Substitutions in a minibinder against a Streptomyces DUF4189 domain-containing protein

The binder covers a patch of strands and adjoining glycine-containing loops on its target, a DUF4189 domain-containing protein from Streptomyces. This surface is largely polar, with exposed proline and aromatic rings. The starting design, a 91-residue minibinder, meets it mainly through helix 3.

Target sequence: MRTVLRSTAVTLMAGGALFFTMSNPAAAAENNTGVVGGSPGSTSTCIATIKGAKACFQRYGDLIWTKDTSADGYSVYTNWTNQLKQPSGTWKTYRTGKCSNPGSSGDNASCNKDFYESSSTNAYGGKGSRIQVSACVASFGDDECQTTTWINNDS

Starting binder sequence: QKKFSPEEFIKEMDKFFEKVKKLVKSPEELEEIKKEYDELREKIKGMDPNHVSDQPVKLLGIFVMQLKDNHGLKGAKKLVDLKGLYKKFIQ

Predicted structure:
Amino acid sequence: MRTVLRSTAVTLMAGGALFFTMSNPAAAAENNTGVVGGSPGSTSTCIATIKGAKACFQRYGDLIWTKDTSADGYSVYTNWTNQLKQPSGTWKTYRTGKCSNPGSSGDNASCNKDFYESSSTNAYGGKGSRIQVSACVASFGDDECQTTTWINNDS
Amino acid sequence: QKKFSPEEFIKEMDKFFEKVKKLVKSPEELEEIKKEYDELREKIKGMDPNHVSDQPVKLLGIFVMQLKDNHGLKGAKKLVDLKGLYKKFIQ
């Protein structure tokens, strides 16, 4: 996949450039292992599964949190999706990923991210940035997840 | 009192990894996966035998998930019995 970051009000090439498509290609999913320690701050929106996973998005600092609340050998992780608002007013997915918890049961782990603020002009040329997180348990069959509503990234 | 044997757990992990290597065609991708495996292996090796927890199985589960997510190896999950390892070494 080509990583042509693009912003914006779509664009024109001069001088014989070979790229005639102005859309940004979708980025690969960001699958990260969280750093054990700390706890979600007061600006966090959280959700938990009955199966022992808790996920949070913390607006101040752009932290993705994952917590394992069961000692049953299943790995837990937080899925996250970041959408940006286009000038048209429609939302488009910009980044996705996972934050996996490498700790013991009861440990918090976090992934530090750098999402656009809703007040900033974003990569698609609009204003608006929102995150959705899912608390997930990695089982032998289909993973079990619970998902938040969309969370505006307002600092 | 139950003890955790990092050496015996690693023997099971090594059997799994030998099967994983057969799925990987690209030498460059295999080198990346081996680096990830070696880091996991060293972390398990350093674990205290007198402190039993589910962490070794959870870390192996994360590695399996990364094989699917980062390397496209969707079949890797079937090459290891994580529930069996939990029962044998932890429970």

All structures and effects on binding are a prediction model's estimates, presumably reasonable but never measured. Each mutant is made from, and compared with, the working design, meaning the best binder so far. Substituted positions always belong to the binder.

Mutant 1. With D to I at position 69, predicted affinity for the target falls sharply. Binder D69, on helix 3, forms a salt bridge with target K98, which also lies near the like-charged binder K68. Isoleucine cannot pair with a lysine and may leave that repulsion unbalanced. The mutant cannot be placed reliably on the target, so this inference rests on the old contacts.

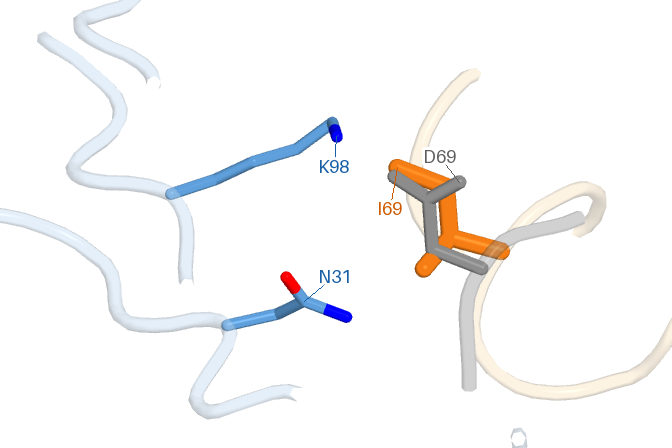
D to I at position 69, with the old side chain in gray, the new one in orange and target N31 and K98 in blue. Dashes in these pictures mark polar contacts in a single prediction; some don't hold up in repeat predictions, and the text doesn't count them.

Mutant 2. For I to N at position 62, the predicted effect on binding is unfavorable. The isoleucine, on helix 3, rests against target S100 and P102. Asparagine instead hydrogen-bonds to target S75 and the backbone of N101. These bonds probably do not repay the loss of nonpolar packing and the cost of taking an amide out of water.

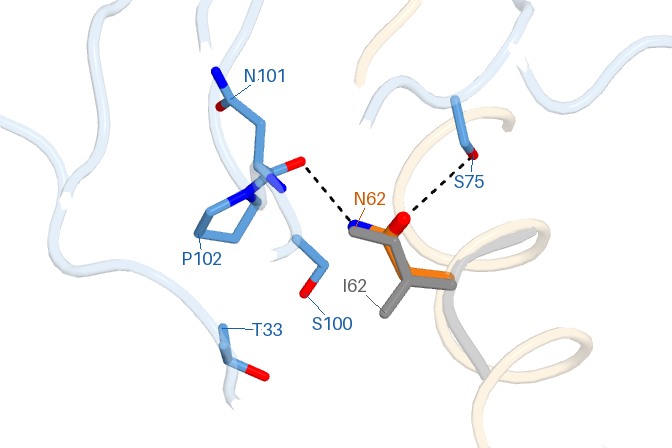
I to N at position 62, with target T33, S75, S100, N101 and P102.

Mutant 3. With Q to E at position 55, the binder is predicted to underperform the working design. The glutamine, on helix 3, hydrogen-bonds to the backbone of target P102 and lies against G103, whereas glutamate only grazes P102 and S104. Although similar in shape, glutamate cannot donate a hydrogen bond to a backbone carbonyl, which may explain the loss.

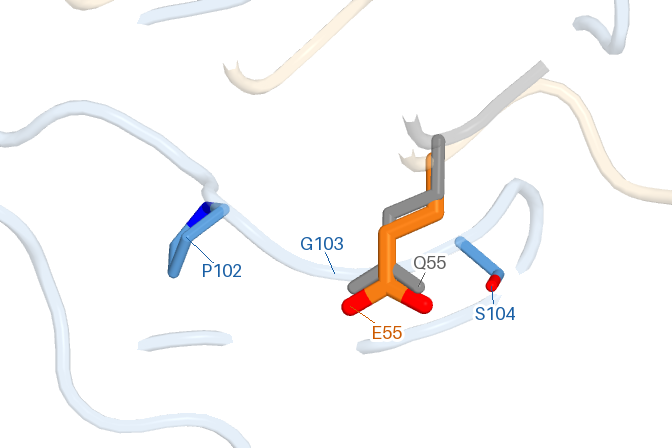
Q to E at position 55, with target P102, G103 and S104.

Mutant 4. Q to P at position 55 and N to S at position 70 together give weaker computed binding. Proline loses the bond to target P102, and serine gives up a glancing contact with target N31. Binder D54 also loses contacts with target A71 and G73, and a new salt bridge from binder K77 to target D143 apparently does not compensate. Neither substitution can be blamed alone, although the lost P102 bond recalls mutant 3.

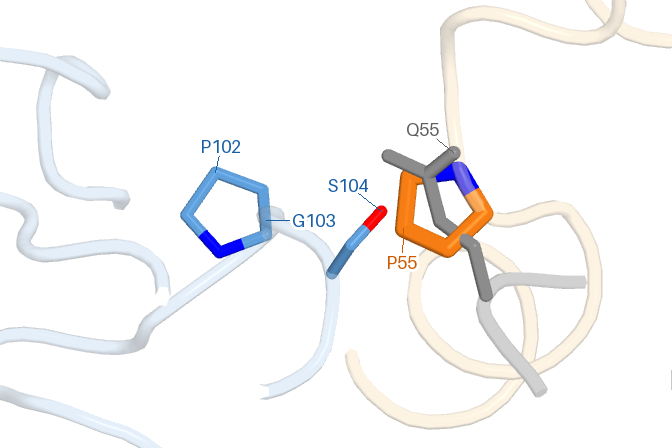
Q to P at position 55, with target P102, G103 and S104.

Mutant 5. Next to the working design, the mutant with S to T at position 53 is predicted to bind about equally well. Either side chain at this loop position only brushes target S104, so the added methyl group probably has little to act on. The substitution is not kept.

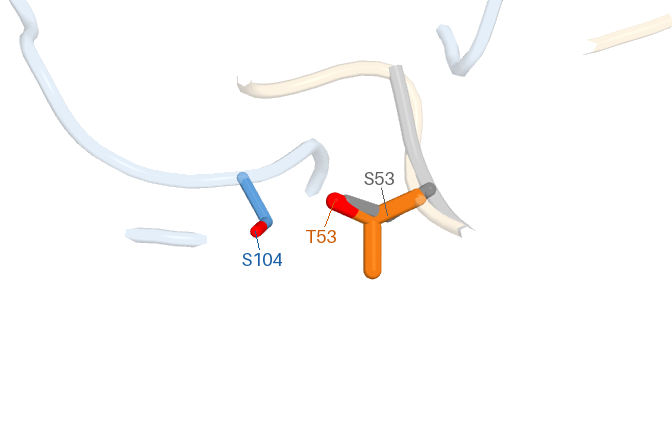
S to T at position 53, with target S104.

Mutant 6. With Q to T at position 66 and N to Y at position 70, both on helix 3, modelled affinity falls. The glutamine hydrogen-bonds to target T33, which the shorter threonine seems unable to reach. Tyrosine, like the asparagine before it, only skims target N31. The lost bond is a plausible cause, but the two substitutions are not tested separately.

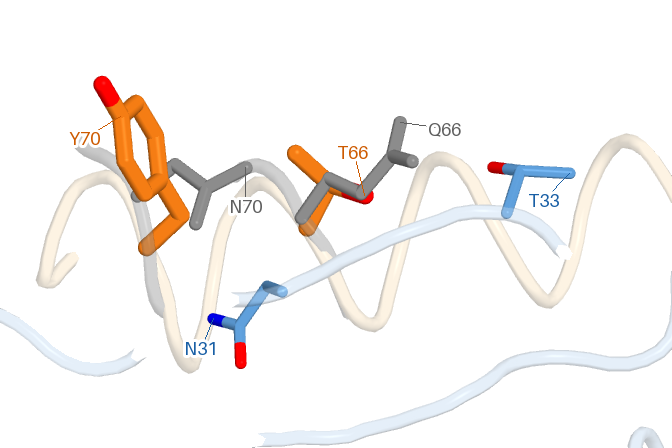
Q to T at position 66 and N to Y at position 70, with target N31 and T33.

Mutant 7. For M to K at position 65 combined with L to Y at position 82, the prediction is strongly unfavorable. Binder M65, on helix 3, sits against target Y77, and binder L82, on helix 5, against target F140. No dependable complex emerges for the mutant. Lysine may be repelled by target K98, or tyrosine may crowd F140.

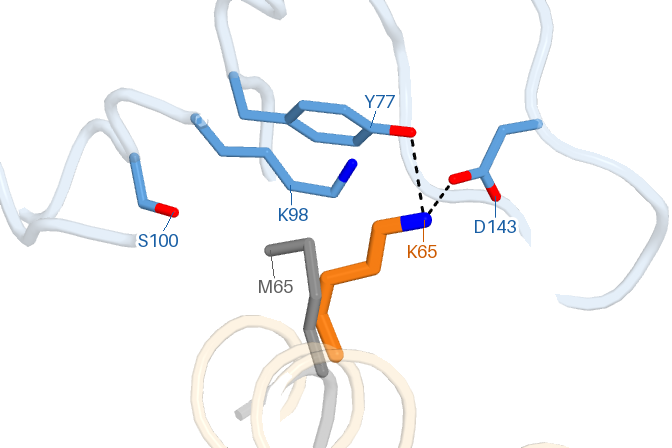
M to K at position 65, with target Y77, K98, S100 and D143.

Mutant 8. With Q to R at position 55 and M to D at position 65, the binder is expected to fall far short of the working design. Charged groups replace the neutral side chains that meet target P102 and Y77. Burying either charge could be costly, but the placement of the mutant is too uncertain to show which matters.

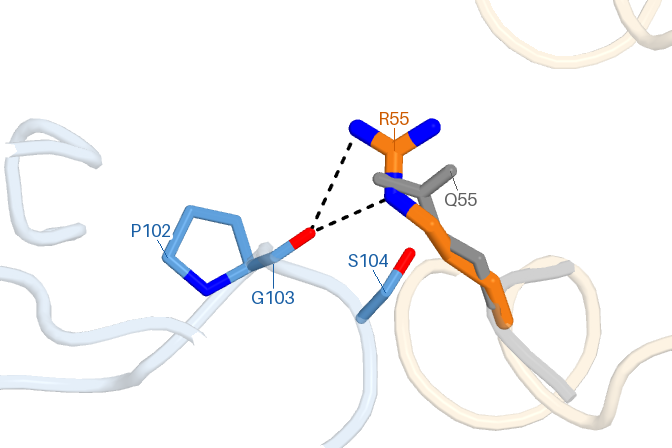
Q to R at position 55, with target P102, G103 and S104.

Mutant 9. Computed binding is weaker for G to S at position 61. The glycine, on helix 3, makes only faint contact with target S75. Serine hydrogen-bonds to that residue, but the backbone of binder K58 stops doing so. The new bond thus seems to displace an existing one, an exchange that does not fully explain the decline.

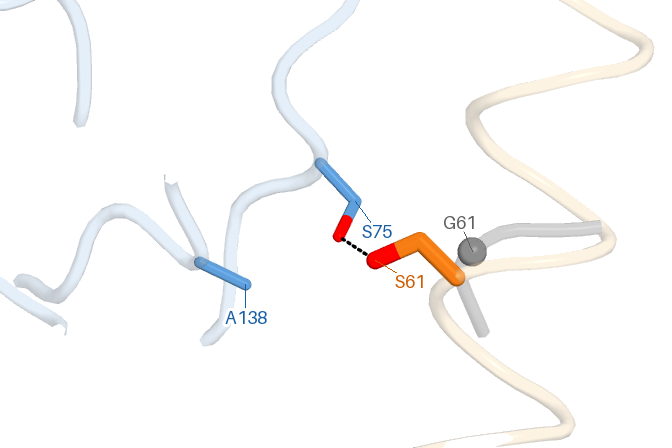
G to S at position 61, with target S75 and A138.

Mutant 10. Compared with the working design, the mutant with M to W at position 65 is predicted to bind far worse. Methionine lies against target Y77, whereas tryptophan yields no trustworthy bound arrangement. Its large, rigid ring probably does not fit where a flexible chain does.

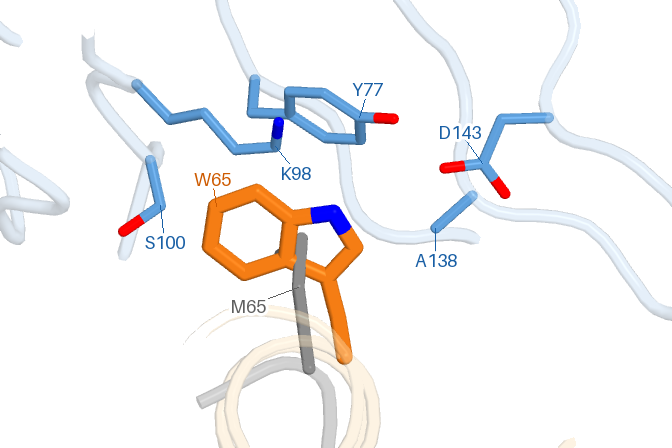
M to W at position 65, with target Y77, K98, S100, A138 and D143.

Mutant 11. With M to S at position 65, predicted affinity rises. Serine exchanges packing against target Y77 for a hydrogen bond to target N31, and binder Q66 and D69 now engage N31 too. Binder Q55 and K58 lose some contacts. A small, uncharged side chain may let this part of helix 3 settle against N31, which would fit the poor predictions with bulky or charged replacements. This mutant becomes the working design.

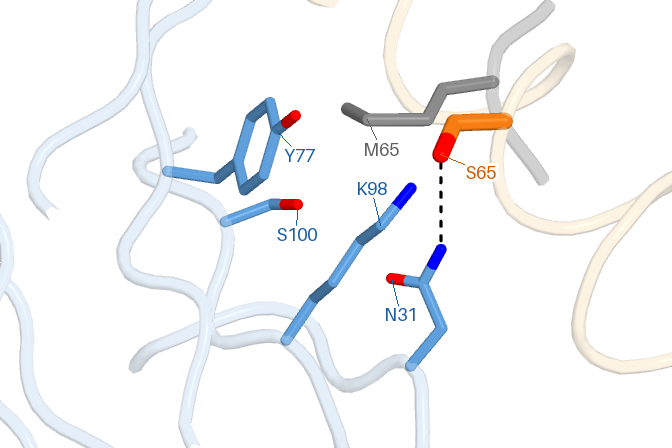
M to S at position 65, with target N31, Y77, K98 and S100.

Mutant 12. For V to L at position 57 together with G to R at position 61, the predicted effect is favorable. On helix 3, valine scarcely reaches target G73, and glycine has no stable contact. Leucine packs against target G73 and F140, while arginine lies on target A138 and hydrogen-bonds to S75 and the backbones of G73 and S139. The longer side chains seem to fill unused space, reaching further than serine at position 61 does, although binder D54 loses contacts. The credit cannot be divided, and both are carried forward.

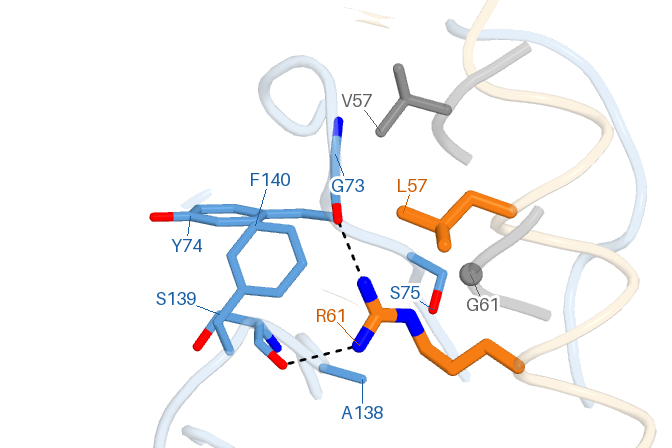
V to L at position 57 and G to R at position 61, with target G73, S75, A138, S139 and F140.

Mutant 13. With N to T at position 70, the binder is predicted to trail the working design by a wide margin. Binder N70, marginal in the starting design, now packs against target N31 and hydrogen-bonds to its backbone. Threonine only grazes target M1 and N31, and binder S65 loses its bonds to N31 as well. Binder R61 gains a salt bridge to target D143, apparently too little to compensate. The contacts around N31 seem to depend on one another.

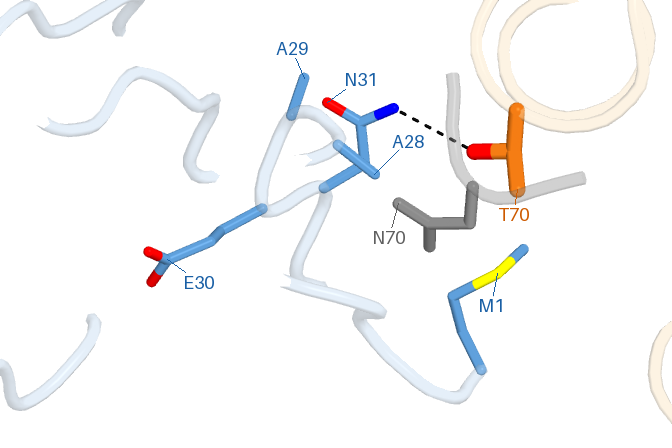
N to T at position 70, with target M1, A28, A29, E30 and N31.

Mutant 14. Computed binding is tighter for K to E at position 88. Neither side chain, on helix 5, has lasting contact with the target, but a salt bridge appears elsewhere between binder E36 and target R2. The change in overall charge may help, though direct contacts do not explain the gain. The substitution joins the working design.

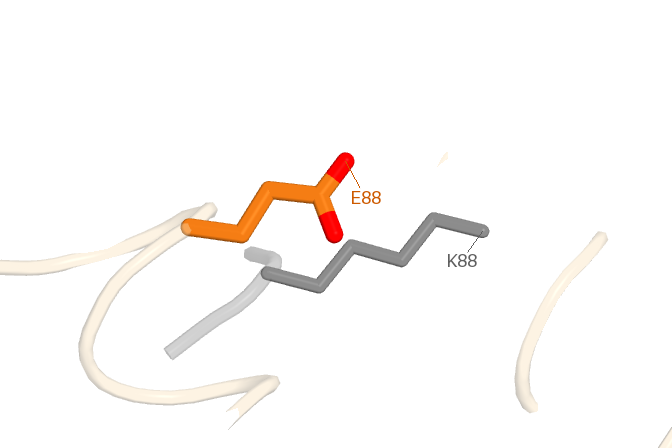
K to E at position 88, with no target residue near enough to be drawn.

Mutant 15. Next to the working design, the mutant with E to K at position 32 is predicted to bind about as well. The glutamate, on helix 2, forms a salt bridge with target R2. Lysine makes no persistent contact, and the bridge from binder E36 to R2 also disappears. These bridges therefore seem to contribute little, making them a doubtful explanation for mutant 14. The substitution is not kept.

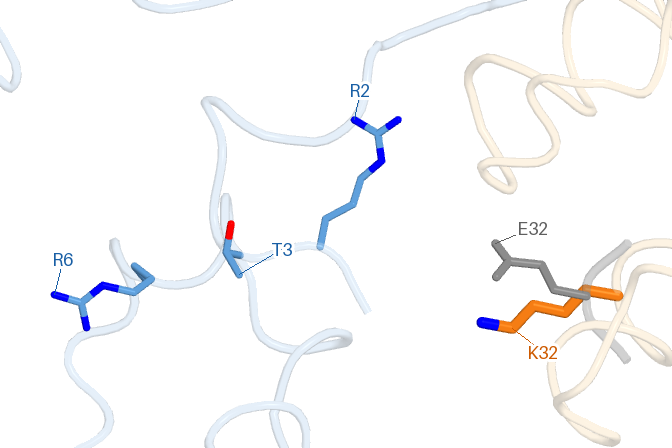
E to K at position 32, with target R2, T3 and R6.

The best design overall is mutant 14, which carries L57, R61, S65 and E88. It is predicted to bind far better than the starting design, and its interface is modelled with confidence.

Final binder sequence: QKKFSPEEFIKEMDKFFEKVKKLVKSPEELEEIKKEYDELREKIKGMDPNHVSDQPLKLLRIFVSQLKDNHGLKGAKKLVDLKGLYKEFIQ

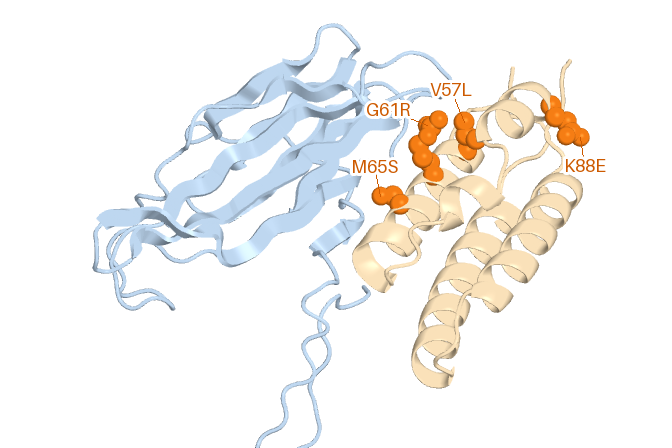
The final complex, with the target in pale blue, the binder in pale orange and side chains that differ from the start as orange spheres.

The predictions favor an interface carried by helix 3. At one end, a small polar S65 joins binder Q66, D69 and N70 around target N31, with Q66 also bonding to target T33 and D69 pairing with target K98. Toward the other, target P102 is best met by nonpolar I62 and the neutral hydrogen-bond donor Q55. Binder L57 and R61 are favored as a pair, supplying nonpolar packing and long-reaching hydrogen bonds between the target loops bearing G73 and F140. Away from the interface, glutamate is preferred to lysine at position 88 for unclear reasons. The predictions argue against bulk, and possibly charge, at position 65, against shortening the side chains that meet target N31 and T33, and against adding a hydrogen bond at position 61 or 62 that merely displaces an existing contact.